# Tuning a nanobody against a DUF2242 domain-containing protein

The target is a DUF2242 domain-containing protein from Betaproteobacteria.

Target sequence: MFRPQYNPLLSGLALSIALGACSSSPAPAYRAESFEADTPFQFHSELPPLLLCENGKRALLSQGYEVDASSPLNIRGSKFFQPQAELQVQLRITLVCVPTGKDSTVYANALQTRYELKSSGSSTGLSVTGIGSISVPWPTDKGSLVKVGEETISDAGFYHRLFVLIETLQH

Starting nanobody, numbered sequentially along the chain: QVQLVESGGGLVQVGGSLRLSCVVSGSIRSLNSLGWYRQAPGKRREMVADILSSGNAFYAGSVKGRFTISRDNAKKTSYLQMNNVKPEDTGVYYCRLQNYGEYWGQGTQVTVSS

Predicted complex (target, then binder):
């Protein structure tokens, strides 16, 4: 007669599988950084740096970004999106223009920040992460916007579309 | 008025090479973006490569290092050199001109055979 179907070997295999799944931790993000030389975050131009960044400022303004250009070579734009009623997304784009020999290069960085509206009773369990300037009219037992994530946009298509616009405006 | 005509498509063996050309004809003030898109059966059209009048080139990750885009502004022509082609490169390749407007060619078929 064979042993029961729950023999120690089958039980041990099930435990091993469960332990293996539980030990599967993601590697630290900095280890995935390869420092590639050819990245989507730059655009070369024959214009002087000041003119290139002026066109960058115009590009962001033309797309409805709120622009802070207190430095003429460091342009920052911000735009809010609400893809869902309880989710607000902010895109922040920084353009830095530098000389490259007699030409110039603009470097772009875009941050995507996600905010959730926490509505669990009287803001219990909510944390303010520096977004108090963004107000939504809510009943008194509603929460406030809480920052839940922030990441660099690494999609090459995003930067391609931005740089096409910048060059289009210079003509 | 403005027309984009692709040429150079056809059958190519895996690992082989093919060169596509797109000629812009008609009266147009600017040839800012002059690039290549492709569409495989049952898939959405995707960007392959783009080159601006400044010479800045952009590539999809799937073709970077294998494909090279170039342009000749005097001839109003964009070229896509496809090297080391793979089966997933099969599709209809469309030329796209973008400035203040957007213009598309009719497409040229590329088929990668094993």
């Amino acid at each position: 007669m064979f042993r029961p179907q729950y023999n120690p070997l089958l039980s041990g295999l099930a435990l091993s599988i469960a332990l293996g799944a539980c030990s599967s931790s993601p590697a630290p993000a900095y280890r995935a950084e390869s420092f590639e030389a050819d990245t989507p975050f730059q655009f070369h131009s024959e214009l002087p740096p000041l003119l290139l960044c002026e066109n960058g400022k115009r590009a962001l303004l033309s797309q409805g970004y709120e622009v802070d250009a207190s430095s003429p070579l460091n342009i920052r734009g911000s735009k809010f999106f609400q893809p869902q009623a309880e989710l607000q997304v902010q895109l922040r784009i920084t353009l830095v223009c530098v000389p490259t020999g007699k030409d110039s290069t603009v470097y772009a960085n875009a941050l995507q920040t996600r905010y959730e509206l926490k509505s669990s009773g009287s803001s219990t369990g909510l944390s303010v992460t520096g977004i108090g300037s963004i107000s939504v009219p809510w009943p008194t037992d509603k929460g406030s916007l809480v920052k839940v994530g922030e990441e660099t946009i690494s999609d090459a298509g995003f930067y391609h579309r931005l740089f096409v616009l910048i060059e289009t405006l210079q003509h | 008025q403005v027309q984009l005509v692709e040429s150079g498509g056809g059958l190519v063996q895996v690992g082989g090479s093919l060169r596509l050309s797109c000629v812009v004809s008609g009266s147009i003030r600017s040839l800012n973006s002059l690039g290549w898109y492709r569409q495989a059966p049952g898939k959405r059209r995707e960007m392959v490569a783009d080159i601006l009048s400044s010479g800045n080139a952009f590539y999809a990750g799937s073709v970077k290092g294998r494909f090279t885009i170039s342009r000749d502004n005097a001839k109003k022509t964009s070229y896509l050199q496809m090297n080391n082609v793979k089966p997933e490169d099969t599709g209809v390749y469309y030329c796209r001109l973008q400035n203040y407007g957007e213009y598309w060619g009719q497409g040229t078929q590329v088929t990668v055979s094993s």

All structures and binding outcomes here are predictions from modeled interfaces, not measurements.

## 1. N32L, D50H and Y100E

In the starting nanobody, N32 in CDR1 hydrogen-bonded to the target's T168 and V164 backbone, and D50 in CDR2 to target H160. Y100 in CDR3 lay against target T168 and bonded to the H171 backbone.

The variant scored far below the parent sequence, with no reliable binding geometry. Disturbing hydrogen bonds in all three loops at once may have left too little to orient the binder.

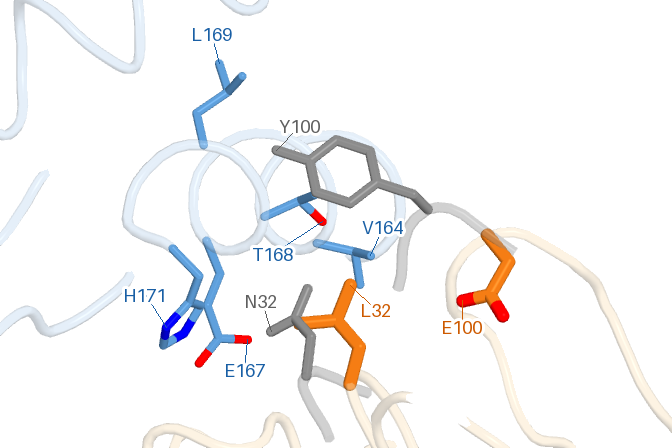
N32L and Y100E near target V164, T168 and H171, with old side chains gray, new ones orange and target residues blue. The close-ups each come from a single predicted structure, whose polar contacts are dashed; the description keeps to bonds found in a majority of the models.

## 2. L52I, S53I and N99I

In CDR2, L52 rested on target F43, V164 and E167, while S53 hydrogen-bonded to E167 and H171. N99 in CDR3 only grazed target T168.

This combination scored far below the parent, and its placement was uncertain. Isoleucine has no hydroxyl to offer E167, which may explain part of the drop.

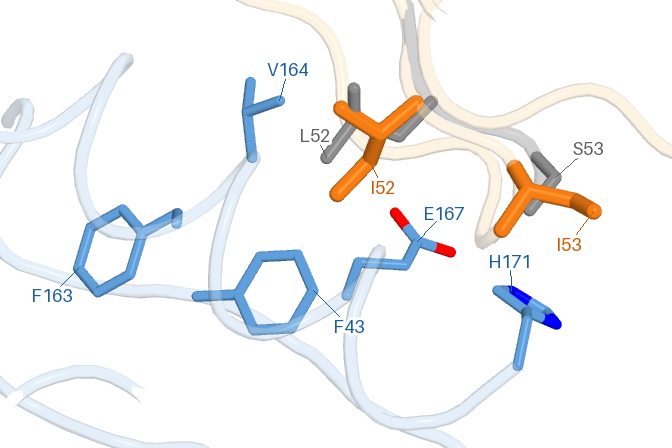
L52I and S53I, overlaid on the parent's pose, near target F43, V164 and E167.

## 3. L52F and N56T

These mutations enlarged L52, the contact with target F43, V164 and E167, and shortened N56, which lay against target F43 and H44 and bonded to the H44 backbone.

The pair scored below the parent and yielded no dependable complex. Threonine may not reach the backbone of that target strand, though the two effects could not be separated.

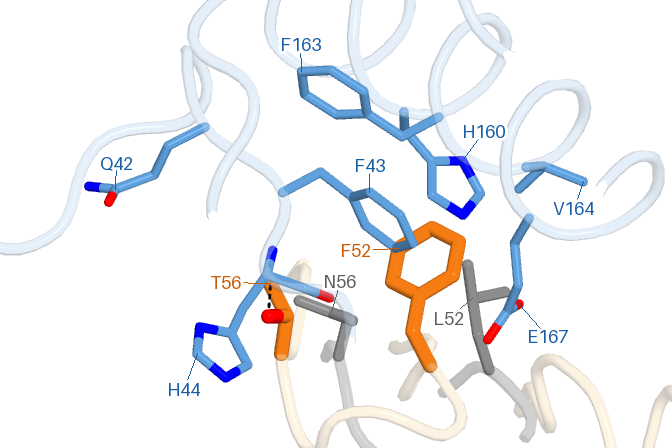
L52F and N56T near target F43, H44 and V164.

## 4. N56L, N99T and Y100K

The binder's N56 had held target F43 and H44, N99 had brushed T168, and Y100 had touched T168 and H171.

The result was a score far below the parent's, without a trustworthy model. Leucine is close to asparagine in size but cannot form side-chain hydrogen bonds, so losing the H44 link was one plausible cause.

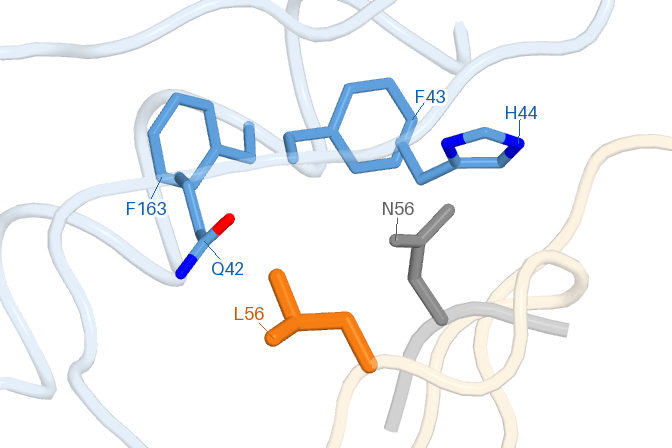
N56L near target Q42, F43 and H44.

## 5. S33A and F58Y

S33 in CDR1 made only marginal contact with target V164. F58 in CDR2 lay against H160 and F163 on the target helix.

The variant scored far below the parent and had no well-defined position. It merely removed one hydroxyl and added another, and the known contacts did not explain the drop.

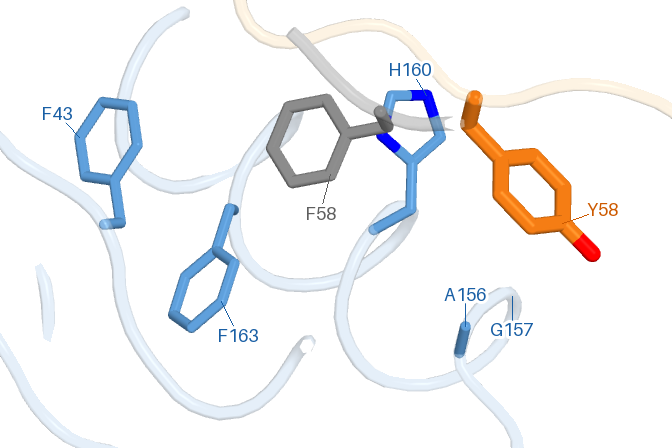
F58Y near target G157, H160 and F163.

## 6. L52F and F58H

Both mutations affected the binder's hydrophobic contacts, L52 with target F43, V164 and E167, and F58 with H160 and F163.

Together they scored far below the parent. No credible complex emerged, leaving it unclear whether either ring was at fault.

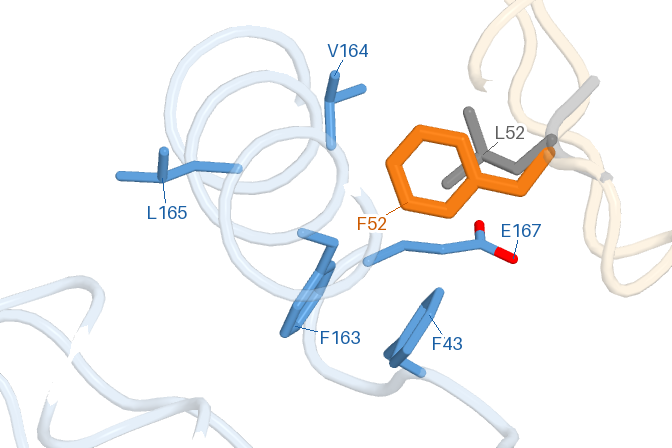
L52F, overlaid on the parent's pose, near target F43, F163 and V164.

## 7. D50L and N99Q

The binder's D50 had both touched and hydrogen-bonded to target H160, whereas N99 had scarcely reached T168.

Again the score fell far below the parent's, with the docking unresolved. Leucine cannot replace a carboxylate as a partner for histidine, which made D50L the likelier cause.

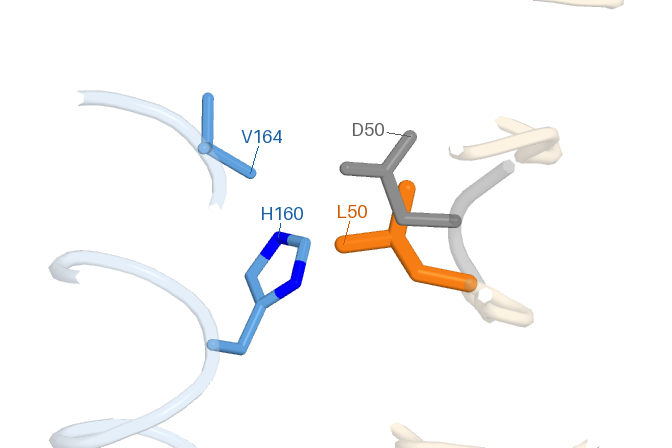
D50L near target H160 and V164.

## 8. S33I, L52F and Y100R

These mutations replaced the binder's S33, at the edge of target V164; L52, against F43, V164 and E167; and Y100, against T168 and H171.

The variant scored above the parent and became the new parent sequence. I33 covered target V164 and E167, F52 added H160 and F163 to leucine's contacts, and R100 leaned on H171. The binder's N32 traded its bond to T168 for one to the E167 backbone, and S54 switched from E167 to the H44 backbone.

Larger hydrophobic side chains probably filled the space along the helix better. Since L52F had also appeared in two lower-scoring variants, any benefit apparently depended on its companions.

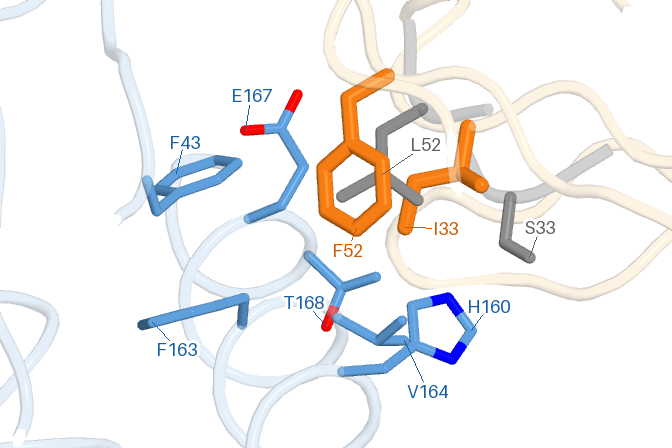
L52F and S33I near target F43, F163, V164 and E167.

## 9. S30R and F58Y

S30 in CDR1 had no persistent contact with the target, and the binder's F58 had not yet changed from the ring that initially met H160 and F163.

This pair scored above the parent and was carried forward. R30 reached target Q170, Y58 lay against A156 and H160 and bonded to the G157 backbone, and R100 gained a hydrogen bond to H171. Extra reach at both ends of the site may have helped. The contrast with variant 5 suggested that tyrosine's effect depended on the surrounding sequence.

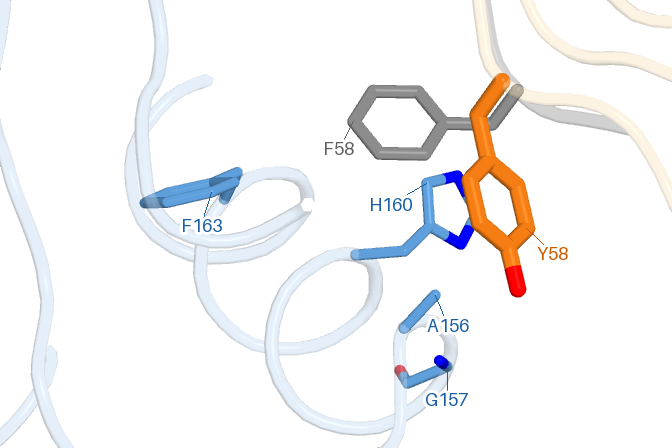
F58Y near target A156, G157 and H160.

## 10. R30S and F52L

Two binder positions reverted to their starting residues. R30 had touched target Q170, and F52 had spanned F43, H160, F163, V164 and E167.

The double reversion scored far below the parent and could not be placed reliably. Shrinking both side chains probably sacrificed packing at the center and the rim.

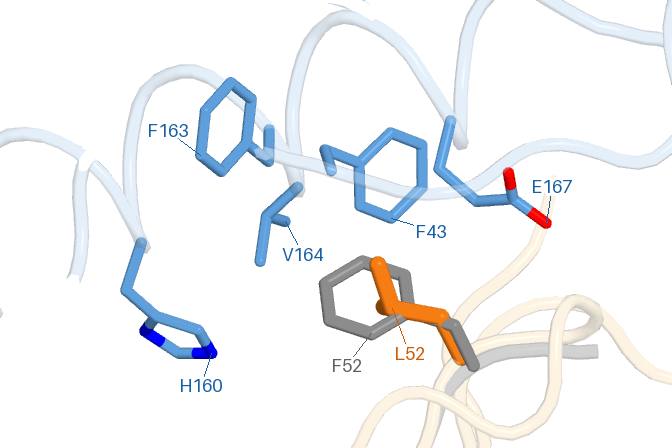
F52L, overlaid on the parent's pose, near target F43, H160 and F163.

## 11. R30S and Q98Y

The binder's R30, which met target Q170, was shortened, and Q98 in CDR3, which rested on T168, became aromatic.

The score came in below the parent's. Y98 touched both V164 and T168 of the target, but S30 made no lasting contact and R100 lost its bond to H171. The added packing apparently did not offset the losses near the target's C-terminus.

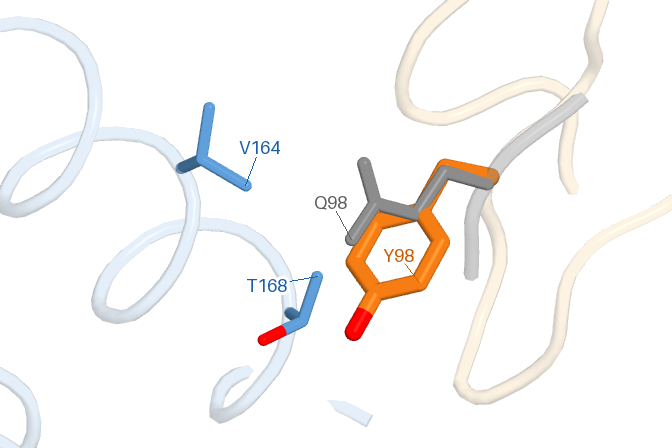
Q98Y near target V164 and T168.

## 12. S54G and Y58H

The binder's S54 had touched target H44 and E46 and bonded to the H44 backbone. Y58 had met A156 and H160 and bonded to the G157 backbone.

The variant scored above the parent and replaced it. G54 only skimmed H44, H58 touched just H160, and D50 kept its bond to H160 but no longer packed against it. The binder's S53, however, gained a backbone hydrogen bond to target E167. Glycine may have let the loop settle, though the contacts alone did not account for the gain.

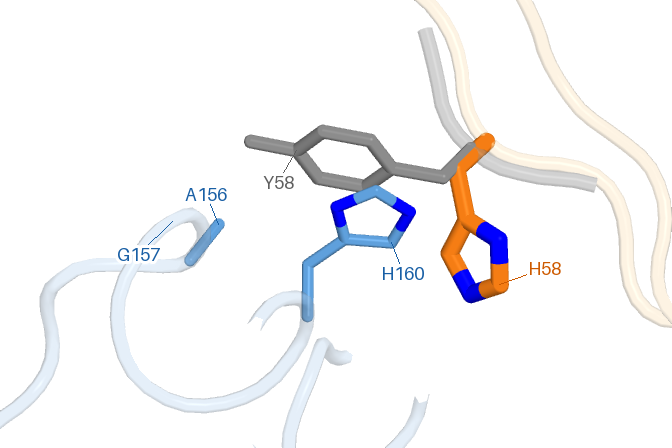
Y58H near target A156, G157 and H160.

## 13. D50E, S53V and G54H

In CDR2, D50 bonded to target H160, S53 held E167 through both backbone and side chain, and G54 lay just within reach of H44.

These mutations scored far below the parent, leaving no convincing complex. Valine removed the hydroxyl that bonded to E167, while the longer glutamate and bulky histidine may have crowded the interface.

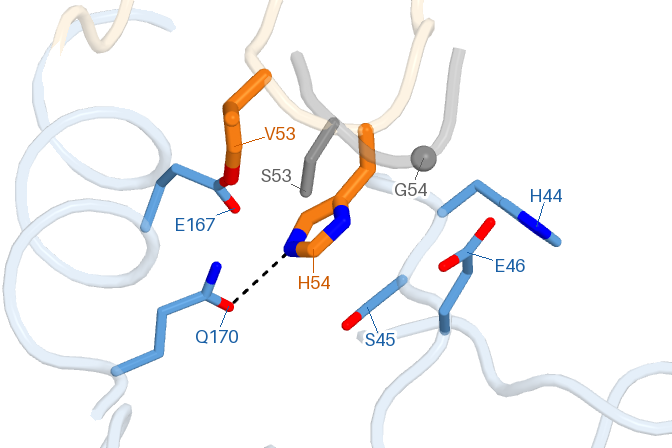
G54H and S53V near target H44, E46 and E167.

## 14. I33V and G54A

The binder's I33 had covered target V164 and E167, and G54 had made only glancing contact with H44.

Scoring above the parent, this variant became the next parent sequence. V33 kept the E167 contact, A54 met target E46, and the binder's N32 now packed against T168. Removing one carbon from CDR1 and adding one to CDR2 plausibly gave a closer fit.

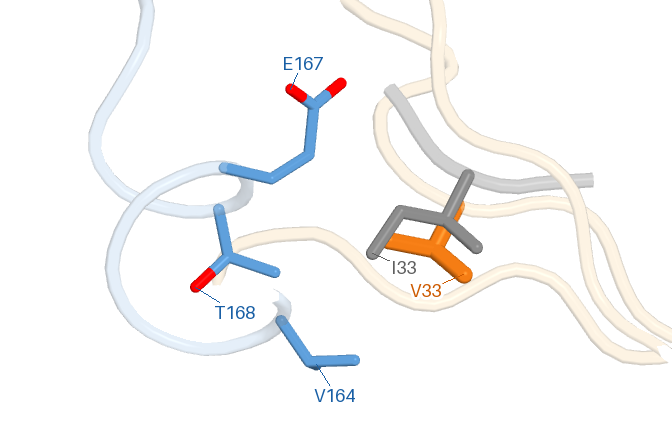
I33V near target V164, E167 and T168.

## 15. F52L and Q98V

The binder's F52 had bridged target F43 and the helix from H160 to E167, while Q98 had rested on T168.

The pair scored far below the parent. L52 lost H160, and V98 hardly reached T168. Elsewhere, R30 lost a bond to the target's H171 backbone, S53 lost its backbone bond to E167, and A54 left E46. The smaller side chains seemed to loosen the whole interface.

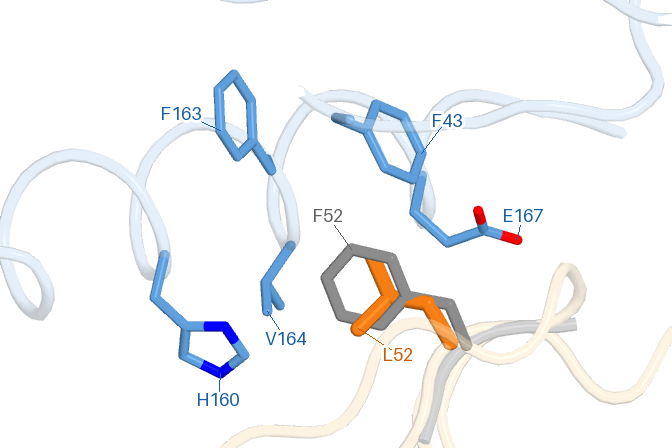
F52L near target F43, H160 and F163.

## 16. F52Y and S53N

One mutation added a hydroxyl to the binder's F52, which sat among target F43, H160, F163, V164 and E167. The other enlarged S53, which bonded twice to E167.

The variant scored far below the parent, and its binding geometry was unresolved. A hydroxyl may be costly in that largely hydrophobic patch, and asparagine may not reproduce serine's short bond.

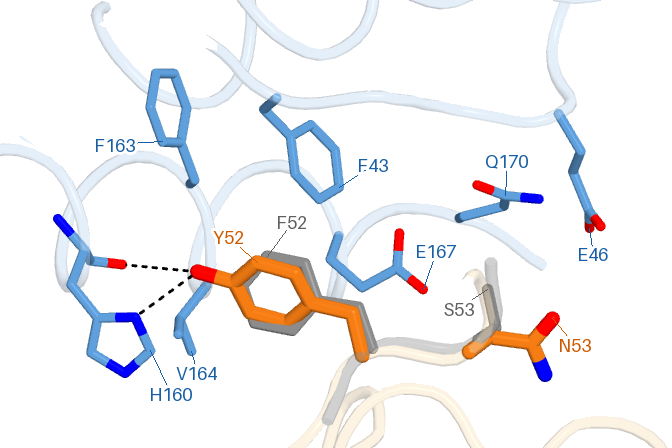
F52Y and S53N near target F43, F163 and E167.

## The final design and what the target favors

Variant 14 was the best overall, carrying S30R, S33V, L52F, S54A, F58H and Y100R. It scored far above the starting nanobody and had a confidently predicted interface.

Final sequence: QVQLVESGGGLVQVGGSLRLSCVVSGSIRRLNVLGWYRQAPGKRREMVADIFSAGNAHYAGSVKGRFTISRDNAKKTSYLQMNNVKPEDTGVYYCRLQNRGEYWGQGTQVTVSS

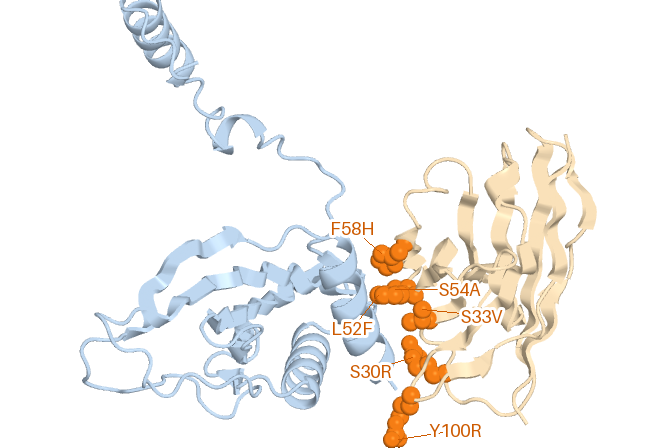
The final complex, with the target pale blue, the binder pale orange and the mutated side chains as orange spheres.

Every variant combined mutations, so preferences at single positions remain inferences. The predictions favored phenylalanine at binder position 52, bridging target F43 and the helix face from H160 to E167. Around it they favored short polar partners: D50 for target H160, S53 for E167, N56 for the H44 backbone, and N32 for the E167 and Q170 backbones. Every variant that replaced one of those four scored below its parent.

Compact side chains suited the neighboring positions, with V33 against target E167, A54 against E46 and H58 against H160. Longer ones served the rim, where R30 reached target Q170 and H171 and Q98 met T168. R100 was retained but was not among the final design's main contacts.

The predictions argued against trading the short hydrogen-bonding residues for hydrophobic or bulkier ones, shortening R30, or replacing F52 with leucine or tyrosine. They also favored judging mutations in context, since L52F, F58Y and histidine at 58 each appeared in both higher- and lower-scoring variants.